The binder covered a patch made of one β-strand and a neighbouring helix on its target, a DUF5130 domain-containing protein from Actinomycetota. All structures and outcomes described here were computed, and none was measured in an experiment.

Target sequence: MPSGDFFTTDEQNQIAKSIAAAEASSDLNFSLYVGELEEGRKDAIKLHKRLENSSATVLVCVDLQNHAIEIVTGSYASSTVDNQACRLAAVSMANAFAINDFVGGFNQAFSVLGAHAYRPKSMTDV

Starting minibinder, 65 residues: SWLRIEVQLRDEDTGERWRITFWFDISEEEADDEAYRRRILEEYEAEFRARLNPGIRPFVRVERD

Co-folded model of the target and the binder:
Amino acid sequence: MPSGDFFTTDEQNQIAKSIAAAEASSDLNFSLYVGELEEGRKDAIKLHKRLENSSATVLVCVDLQNHAIEIVTGSYASSTVDNQACRLAAVSMANAFAINDFVGGFNQAFSVLGAHAYRPKSMTDV
Amino acid sequence: SWLRIEVQLRDEDTGERWRITFWFDISEEEADDEAYRRRILEEYEAEFRARLNPGIRPFVRVERD
Repeated sequence: MPSGDFFTTDEQNQIAKSIAAAEASSDLNFSLYVGELEEGRKDAIKLHKRLENSSATVLVCVDLQNHAIEIVTGSYASSTVDNQACRLAAVSMANAFAINDFVGGFNQAFSVLGAHAYRPKSMTDV
Repeated sequence: SWLRIEVQLRDEDTGERWRITFWFDISEEEADDEAYRRRILEEYEAEFRARLNPGIRPFVRVERD
């Protein structure tokens, strides 16, 4: 999951806690890949397909060398984690990455994605 | 049909760039409609601009795949 050369063990643990919190509050899985995406989103989709329970998984991929962010949602996950949720998560990461707060960016992204997976927007539907 | 939405984010102070891609499943009639694609572009650009910190500018491209 996380790339061992990019983050300390403490940082990896913080990110893992953020992922676990999002999973605990939802019926989805969340995963992070930090590494090279040579073909961009095509590579992110390939990585997502290899996951167990991929249909219920939201995968966040970040290529720190090429400055690329890709969020792939499985077919079940996409009913709650929609394009708006992904845009908000991506904006949160971009804002944090601009100040070199990568761990904060990942934590905020999983918080945003987890909140969309848990909280319906029914109070504003009408 | 699929639309590919590419958002490039540029930090105006450092010149650093980030790229984010979204895919959007739509009907073929919508994918062929240039006015619709332009509306999607404007929507994505406005939403990112409203939420990005000052000094980070979004540039959006929308393409039919």

In the starting model, the binder's second strand paired with the target strand through backbone hydrogen bonds to target His67 and Ile69. Binder Trp18 lay among mostly nonpolar target residues, including Leu64, Ile69 and Phe97. The binder's second helix rested against the target helix, from Arg87 to Asn95. Every edit was made in the binder, and each variant was built on and compared with the best design so far.

## Variant 1: positions 19, 24 and 52

Three edits came together: Arg19 to Val, Phe24 to His and Leu52 to Phe. In the second strand, Arg19 had made backbone hydrogen bonds with target His67 and Ile69, and Phe24 had rested on target Asn83. Leu52, in a loop, had only grazed target Val91, Ala94 and Asn95. The combination was predicted to be severely damaging and was dropped. The binder could no longer be placed reliably on the target, so neither a particular contact nor a single edit could be blamed.

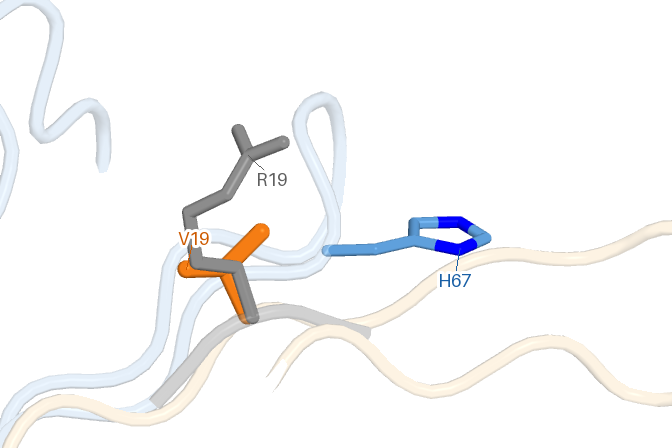
Arg19 to Val near target His67, with the old side chain in gray, the new one in orange and the target residue in blue. Here and below, any dashes link polar atoms that lie close in one sampled model; only those that persist from model to model count as bonds in the text.

## Variant 2: position 51

Arg51 to Ala shortened a second-helix residue that had leaned on target Leu88 and made a backbone hydrogen bond to target Asn95. The edit was predicted to be tolerated, without benefit, and was not kept. Ala51 retained the hydrogen bond and touched target Val91, suggesting that the long charged side chain was dispensable.

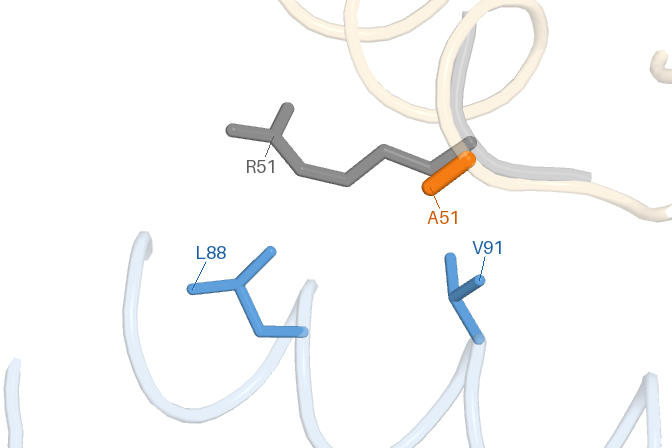
Arg51 to Ala, with target Leu88 and Val91.

## Variant 3: position 47

Glu47 to Thr replaced a second-helix residue that had lain against target Arg87 and formed a salt bridge with it. This variant outperformed the starting design in silico and became the best design so far. Thr47 stayed against Arg87, now with a hydrogen bond. Elsewhere, binder Trp2 gained contact with target Ile45 and Val72, and binder Leu9 with target Ala94, while binder Trp18 and Ile20 lost some packing. The shorter polar side chain may have let the binder settle differently, outweighing the lost charge pair.

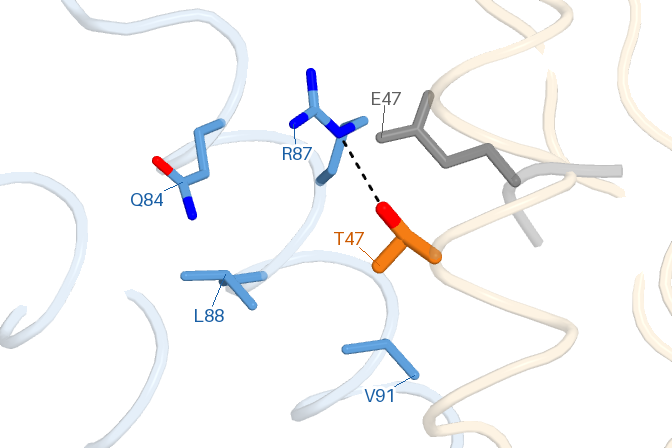
Glu47 to Thr, with target Gln84, Arg87, Leu88 and Val91.

## Variant 4: position 40

Ile40 to Val trimmed a second-helix side chain that had only brushed target Asn83. Predicted binding was about the same, and Ile40 stayed. Valine made equally faint contact, so the missing methyl group had probably contributed little.

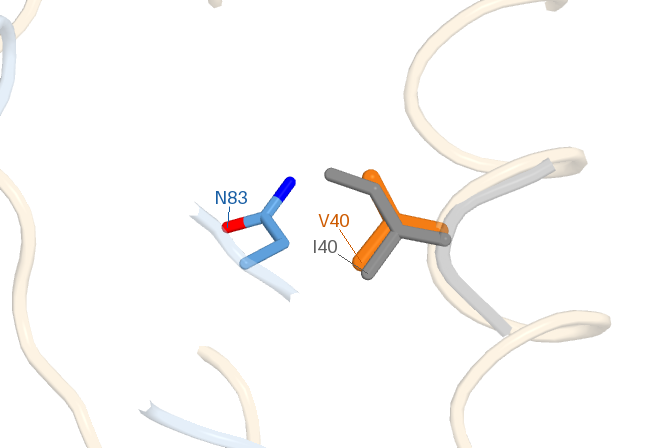
Ile40 to Val beside target Asn83.

## Variant 5: position 4

Arg4 to Trp removed a positive charge in the first strand that had sat close to the similarly charged target Arg41. The edit was expected to leave affinity essentially unchanged and was set aside. Trp4 lay against Arg41. Aromatic rings often pair well with arginine, and the contacts did not explain the lack of gain.

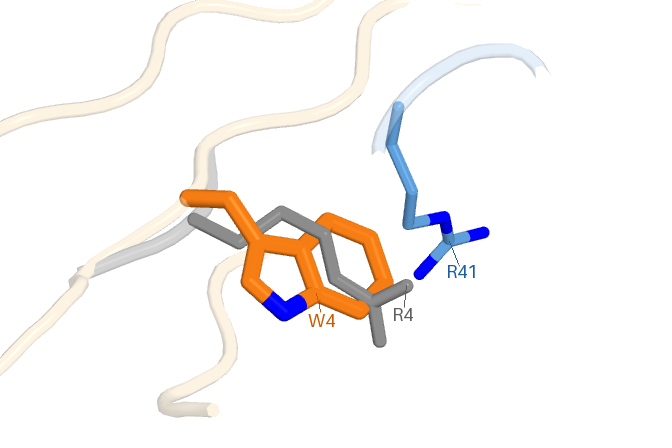
Arg4 to Trp beside target Arg41.

## Variant 6: position 21

Thr21 to Arg altered a second-strand residue whose backbone had paired with target Ile69 and Ile71. The variant performed on a par with the best design so far in silico and was not adopted. Arg21 preserved the pairing and added packing and a salt bridge with target Glu70. The cost of ordering and desolvating a flexible charged side chain may have cancelled the benefit.

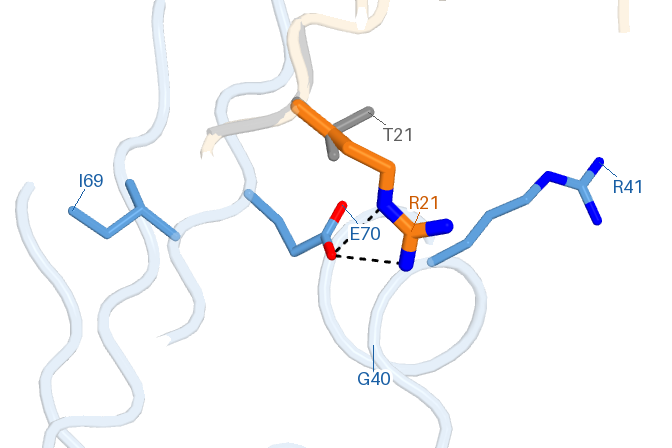
Thr21 to Arg, with target Gly40, Arg41, Ile69 and Glu70.

## Variant 7: position 52

Leu52 to Gly removed a loop side chain that by now rested on target Val91. This was predicted to be tolerated, though not helpful, and Leu52 remained. Gly52 only skimmed target Val91 and Asn95. Binder Thr47 reached target Val91 and binder Phe48 reached target Ala94, perhaps compensating, although contacts with target Asn83 and Asn95 were lost elsewhere.

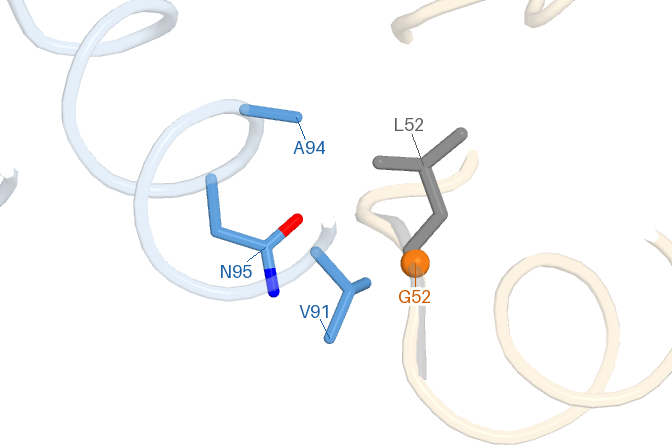
Leu52 to Gly, with target Val91, Ala94 and Asn95.

## Variant 8: position 17

Arg17 to Lys exchanged positive residues in the second strand, where Arg17 had made a backbone hydrogen bond to target His67. The variant was predicted to bind neither better nor worse and was not kept. Lys17 made the same bond, which presumably depended little on the side chain.

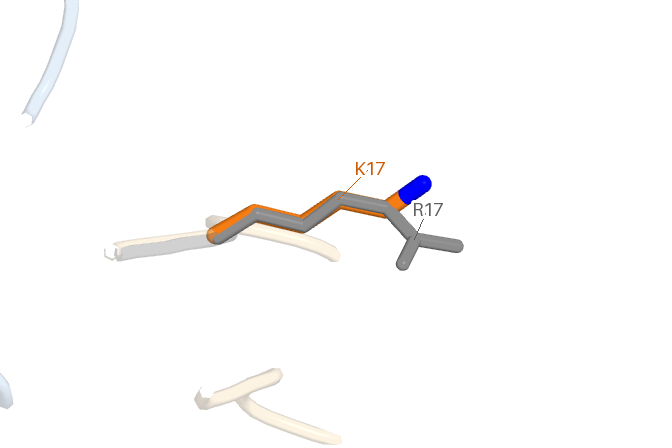
Arg17 to Lys, with no target residue near enough to be drawn.

## Variant 9: position 51

Arg51 to Ile placed a branched nonpolar residue where arginine had touched target Leu88 and Val91 and made a backbone hydrogen bond to target Asn95. Expected affinity hardly moved, and the edit was left behind. Like alanine earlier, Ile51 touched Val91 and held the hydrogen bond, so extra nonpolar bulk appeared to offer nothing.

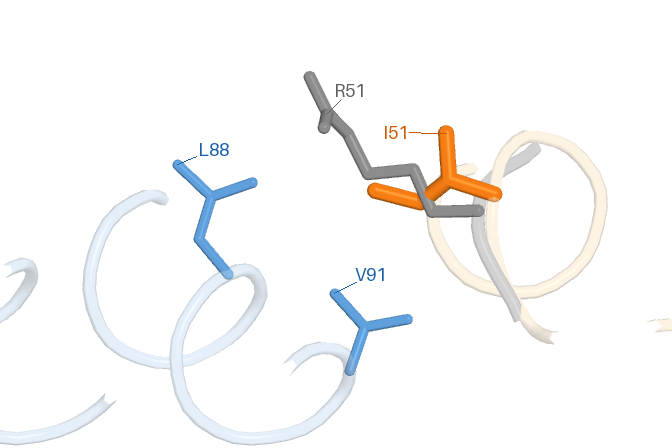
Arg51 to Ile, with target Leu88 and Val91.

## Variant 10: position 52

Leu52 to Ala cut back the loop residue lying against target Val91. The result was a tie in silico, so leucine was retained. Ala52 had only marginal contact with target Val91 and Asn95. Binder Thr47 and Phe48 again picked up target Val91 and Ala94, and binder Ile20 met target Phe97. As with glycine, neighbours seemed to cover for the missing leucine.

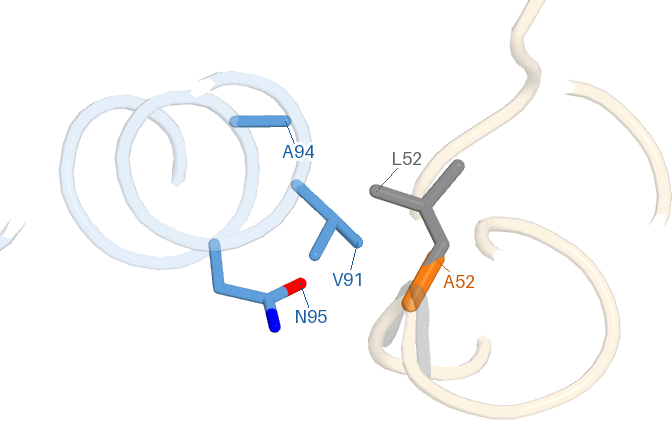
Leu52 to Ala, with target Val91, Ala94 and Asn95.

## Variant 11: position 4

Arg4 to Tyr replaced the first-strand charge next to target Arg41 with a polar aromatic ring. The edit was predicted to be neutral and was not carried forward. Tyr4 hydrogen-bonded to Arg41, but binder Arg61 now approached that same target residue. One repulsion may have replaced another, although the tryptophan result also suggested that little was at stake here in this pose.

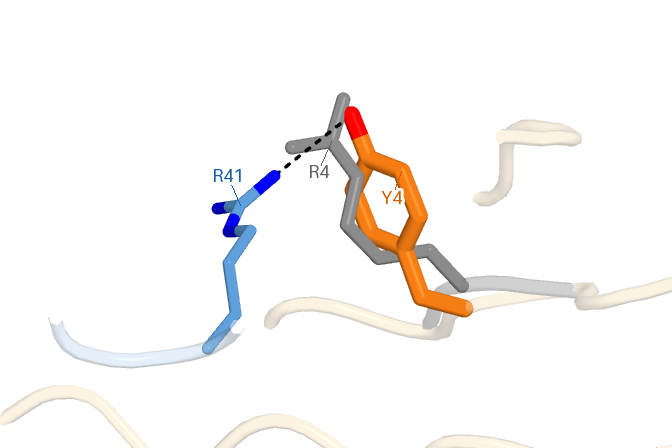
Arg4 to Tyr beside target Arg41.

## Variant 12: position 51

Arg51 to Gly removed the whole side chain from the helix residue that had touched target Leu88 and Val91 and hydrogen-bonded to target Asn95. The edit was expected to enhance affinity, and it joined Thr47 in the best design so far. Gly51 kept only the backbone hydrogen bond.

Distant contacts shifted too. Binder Arg19 formed a salt bridge with target Glu39 and binder Thr21 met target Glu70, although binder Glu6 came near the like charge of Glu39 and binder Leu9, Ile20 and Phe24 lost some packing. Glycine usually costs helix stability, but since alanine and isoleucine had brought no gain, having no side chain at all may have allowed a better seating.

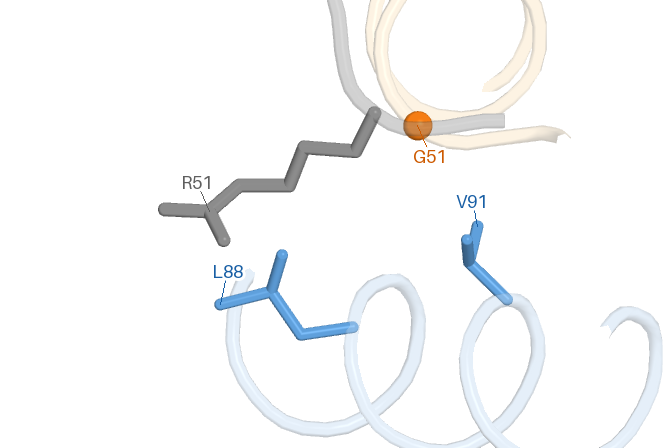
Arg51 to Gly, with target Leu88 and Val91.

## Variant 13: positions 4, 23 and 44

This variant combined Arg4 to Lys, Trp23 to Phe and Tyr44 to Arg. Arg4 had by now formed a salt bridge with target Glu39. Trp23, in the second strand, had covered target Ile45 and Val72, hydrogen-bonded to target Glu70 and paired with the backbone of target Ile71 and Thr73. Tyr44, in the second helix, had leaned on target Arg87.

The variant was predicted to bind far worse and was discarded. Lys4 made no lasting contact, and binder Arg19 also lost its bridge to Glu39. Phe23 kept the pairing and Val72 but exchanged Ile45 and Glu70 for target Arg41. Arg44 hydrogen-bonded to target Asn83 and no longer touched Arg87, possibly repelled by it. Any of these changes could have contributed.

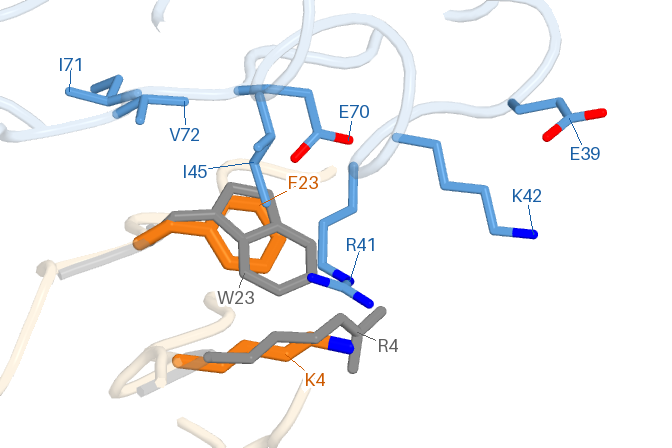
Trp23 to Phe and Arg4 to Lys, with target residues including Glu39, Arg41, Ile45, Glu70 and Val72.

## Variant 14: position 4

Arg4 to Tyr was made again, this time with the arginine salt-bridged to target Glu39. The variant underperformed in silico, and Arg4 stayed. Tyr4 scarcely reached target Arg41, and binder Arg19 lost its own bridge to Glu39. An edit that had been neutral earlier probably carried a cost because the arginine now had a favorable partner.

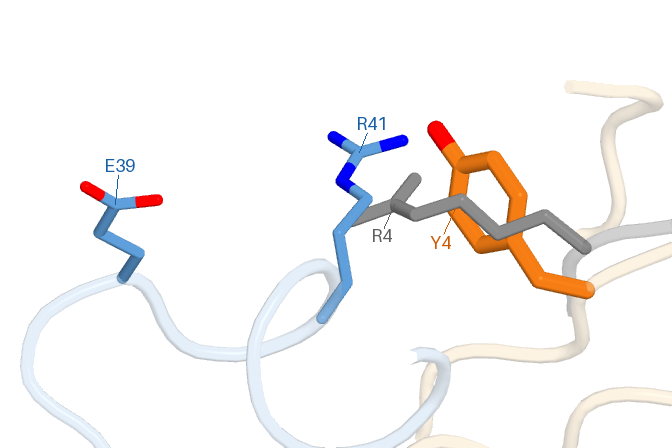
Arg4 to Tyr, with target Glu39 and Arg41.

## Variant 15: positions 21, 47 and 53

The edits were Thr21 to Arg, Thr47 to Trp and Asn53 to His. Thr21 had paired with the target strand and touched its Glu70, and Thr47 had hydrogen-bonded to target Arg87. Asn53, in the loop, had rested on target Asn95 and made a backbone hydrogen bond to it. Together the edits were expected to reduce affinity sharply, and none was kept.

Arg21 formed a salt bridge with Glu70, Trp47 spread over target Gln84, Arg87 and Leu88 without the hydrogen bond, and His53 retained only the backbone bond. Arg21 had been tolerated alone, which cast suspicion on the other two edits, though that test had used an earlier design.

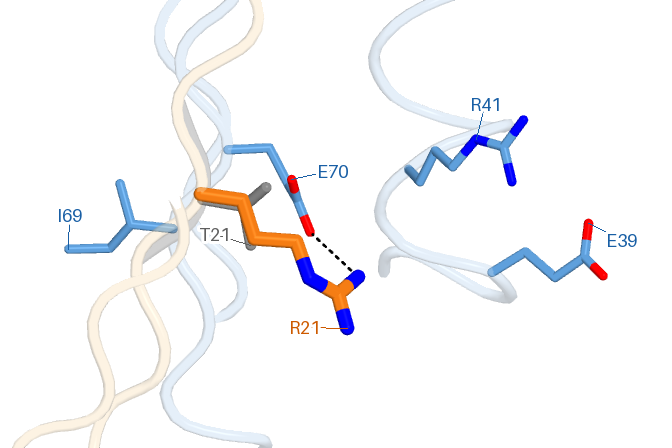
Thr21 to Arg, with target Glu39, Arg41, Ile69 and Glu70.

## Variant 16: position 23

Trp23 to Tyr shrank the ring that had covered target Ile45 and Val72 and hydrogen-bonded to target Glu70, at a position paired with target Ile71 and Thr73. The edit was predicted to be damaging and was rejected. Tyr23 lost all those contacts and lay against target Arg41, while binder Trp2 also left Ile45 and Val72. This part of the interface appeared to have slipped.

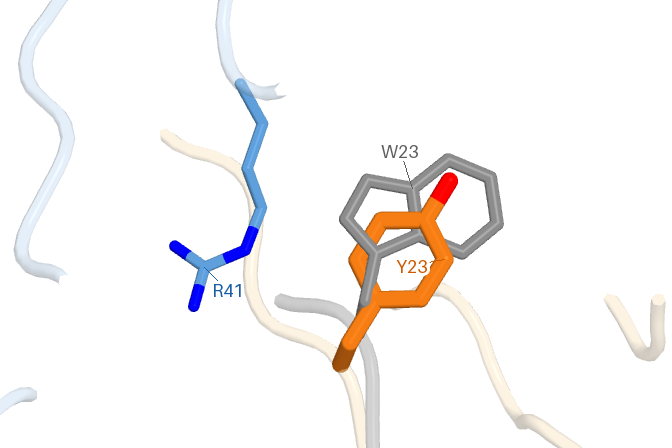
Trp23 to Tyr near target Arg41, with the previous binder superimposed on the new pose.

## Variant 17: positions 21, 23 and 56

Thr21 to Val, Trp23 to Tyr and Ile56 to Val were made together. Both second-strand residues had paired with the target backbone, with Thr21 touching target Glu70 and Trp23 covering target Ile45 and Val72. Ile56, in the third strand, had lightly brushed target Asn95 and Ala98. The set was predicted to be advantageous, and all three edits entered the best design so far.

Val21 kept the threonine's contacts, and Val56 had no persistent target contact. This time Tyr23 held Ile45, Val72 and the backbone pairing, giving up only the hydrogen bond to Glu70. Binder Arg19 lost its bridge to target Glu39. Valine favors β-strands and may have helped hold the tyrosine in place from position 21, but neither valine edit was tested alone.

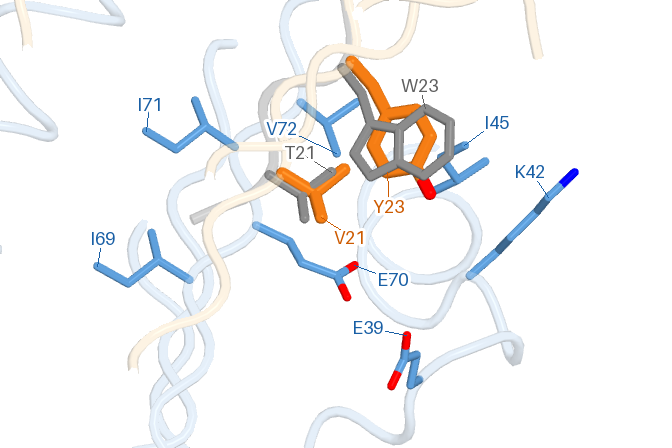
Trp23 to Tyr and Thr21 to Val, with target residues including Ile45, Ile69, Glu70, Ile71 and Val72.

## Variant 18: position 44

Tyr44 to His changed a second-helix residue that had lain against target Asn83 and Arg87 and hydrogen-bonded to the former. The variant was predicted to bind worse, so Tyr44 remained. His44 touched and hydrogen-bonded to Arg87 but lost Asn83, while binder Phe48 gained target Ala90. The smaller ring probably could not span both of the tyrosine's partners.

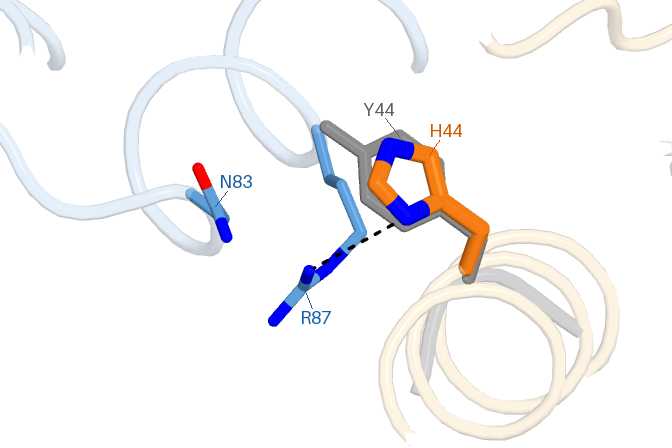
Tyr44 to His, with target Asn83 and Arg87.

## The resulting design

Variant 17 was the best overall and was predicted to bind far better than the starting design. It carried Thr21 to Val, Trp23 to Tyr, Glu47 to Thr, Arg51 to Gly and Ile56 to Val.

Final sequence: SWLRIEVQLRDEDTGERWRIVFYFDISEEEADDEAYRRRILEEYEATFRAGLNPGVRPFVRVERD

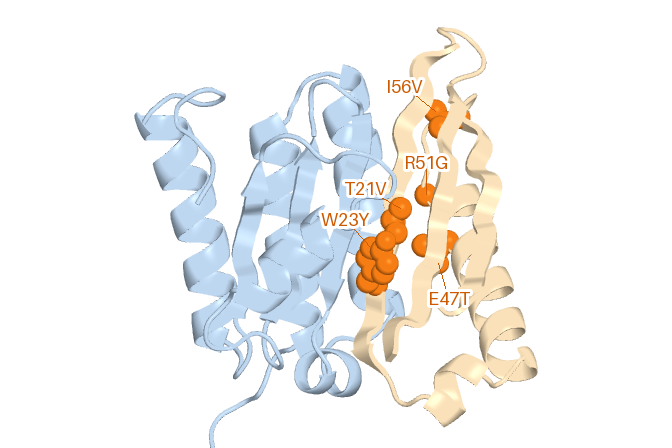
The whole final complex, with the target in pale blue, the binder in pale orange and the side chains that differ from the start as orange spheres.

## What the predictions favored

The final interface, modelled with confidence, was built on a binder strand whose residues 19, 21, 23 and 25 paired with the target backbone from His67 to Thr73. Aromatic side chains flanked this pairing: binder Trp18 against target Leu64, Ile69 and Phe97, binder Phe22 and Phe24 around target Cys86, and binder Trp2 and Tyr23 over target Ile45 and Val72. Position 23 suited tryptophan, or tyrosine when accompanied by Val21 and Val56.

Along the target helix, the predictions favored a tyrosine at binder position 44 spanning target Asn83 and Arg87, a small polar threonine at 47 against that arginine, and glycine at 51 with its backbone bond to target Asn95. Binder positions 17 and 40 accepted conservative edits, and 52 accepted smaller residues, all without gain.

The predictions argued against histidine at 44, tyrosine at 23 as a lone edit, and replacing binder Arg4 while it was paired with target Glu39. Arginine at 44 and tryptophan at 47 were suspect, but appeared only alongside other edits. An added salt bridge did not assure a gain, and some were lost in variants that improved, so the predictions favored preserving the strand pairing and its surrounding packing over collecting charge pairs.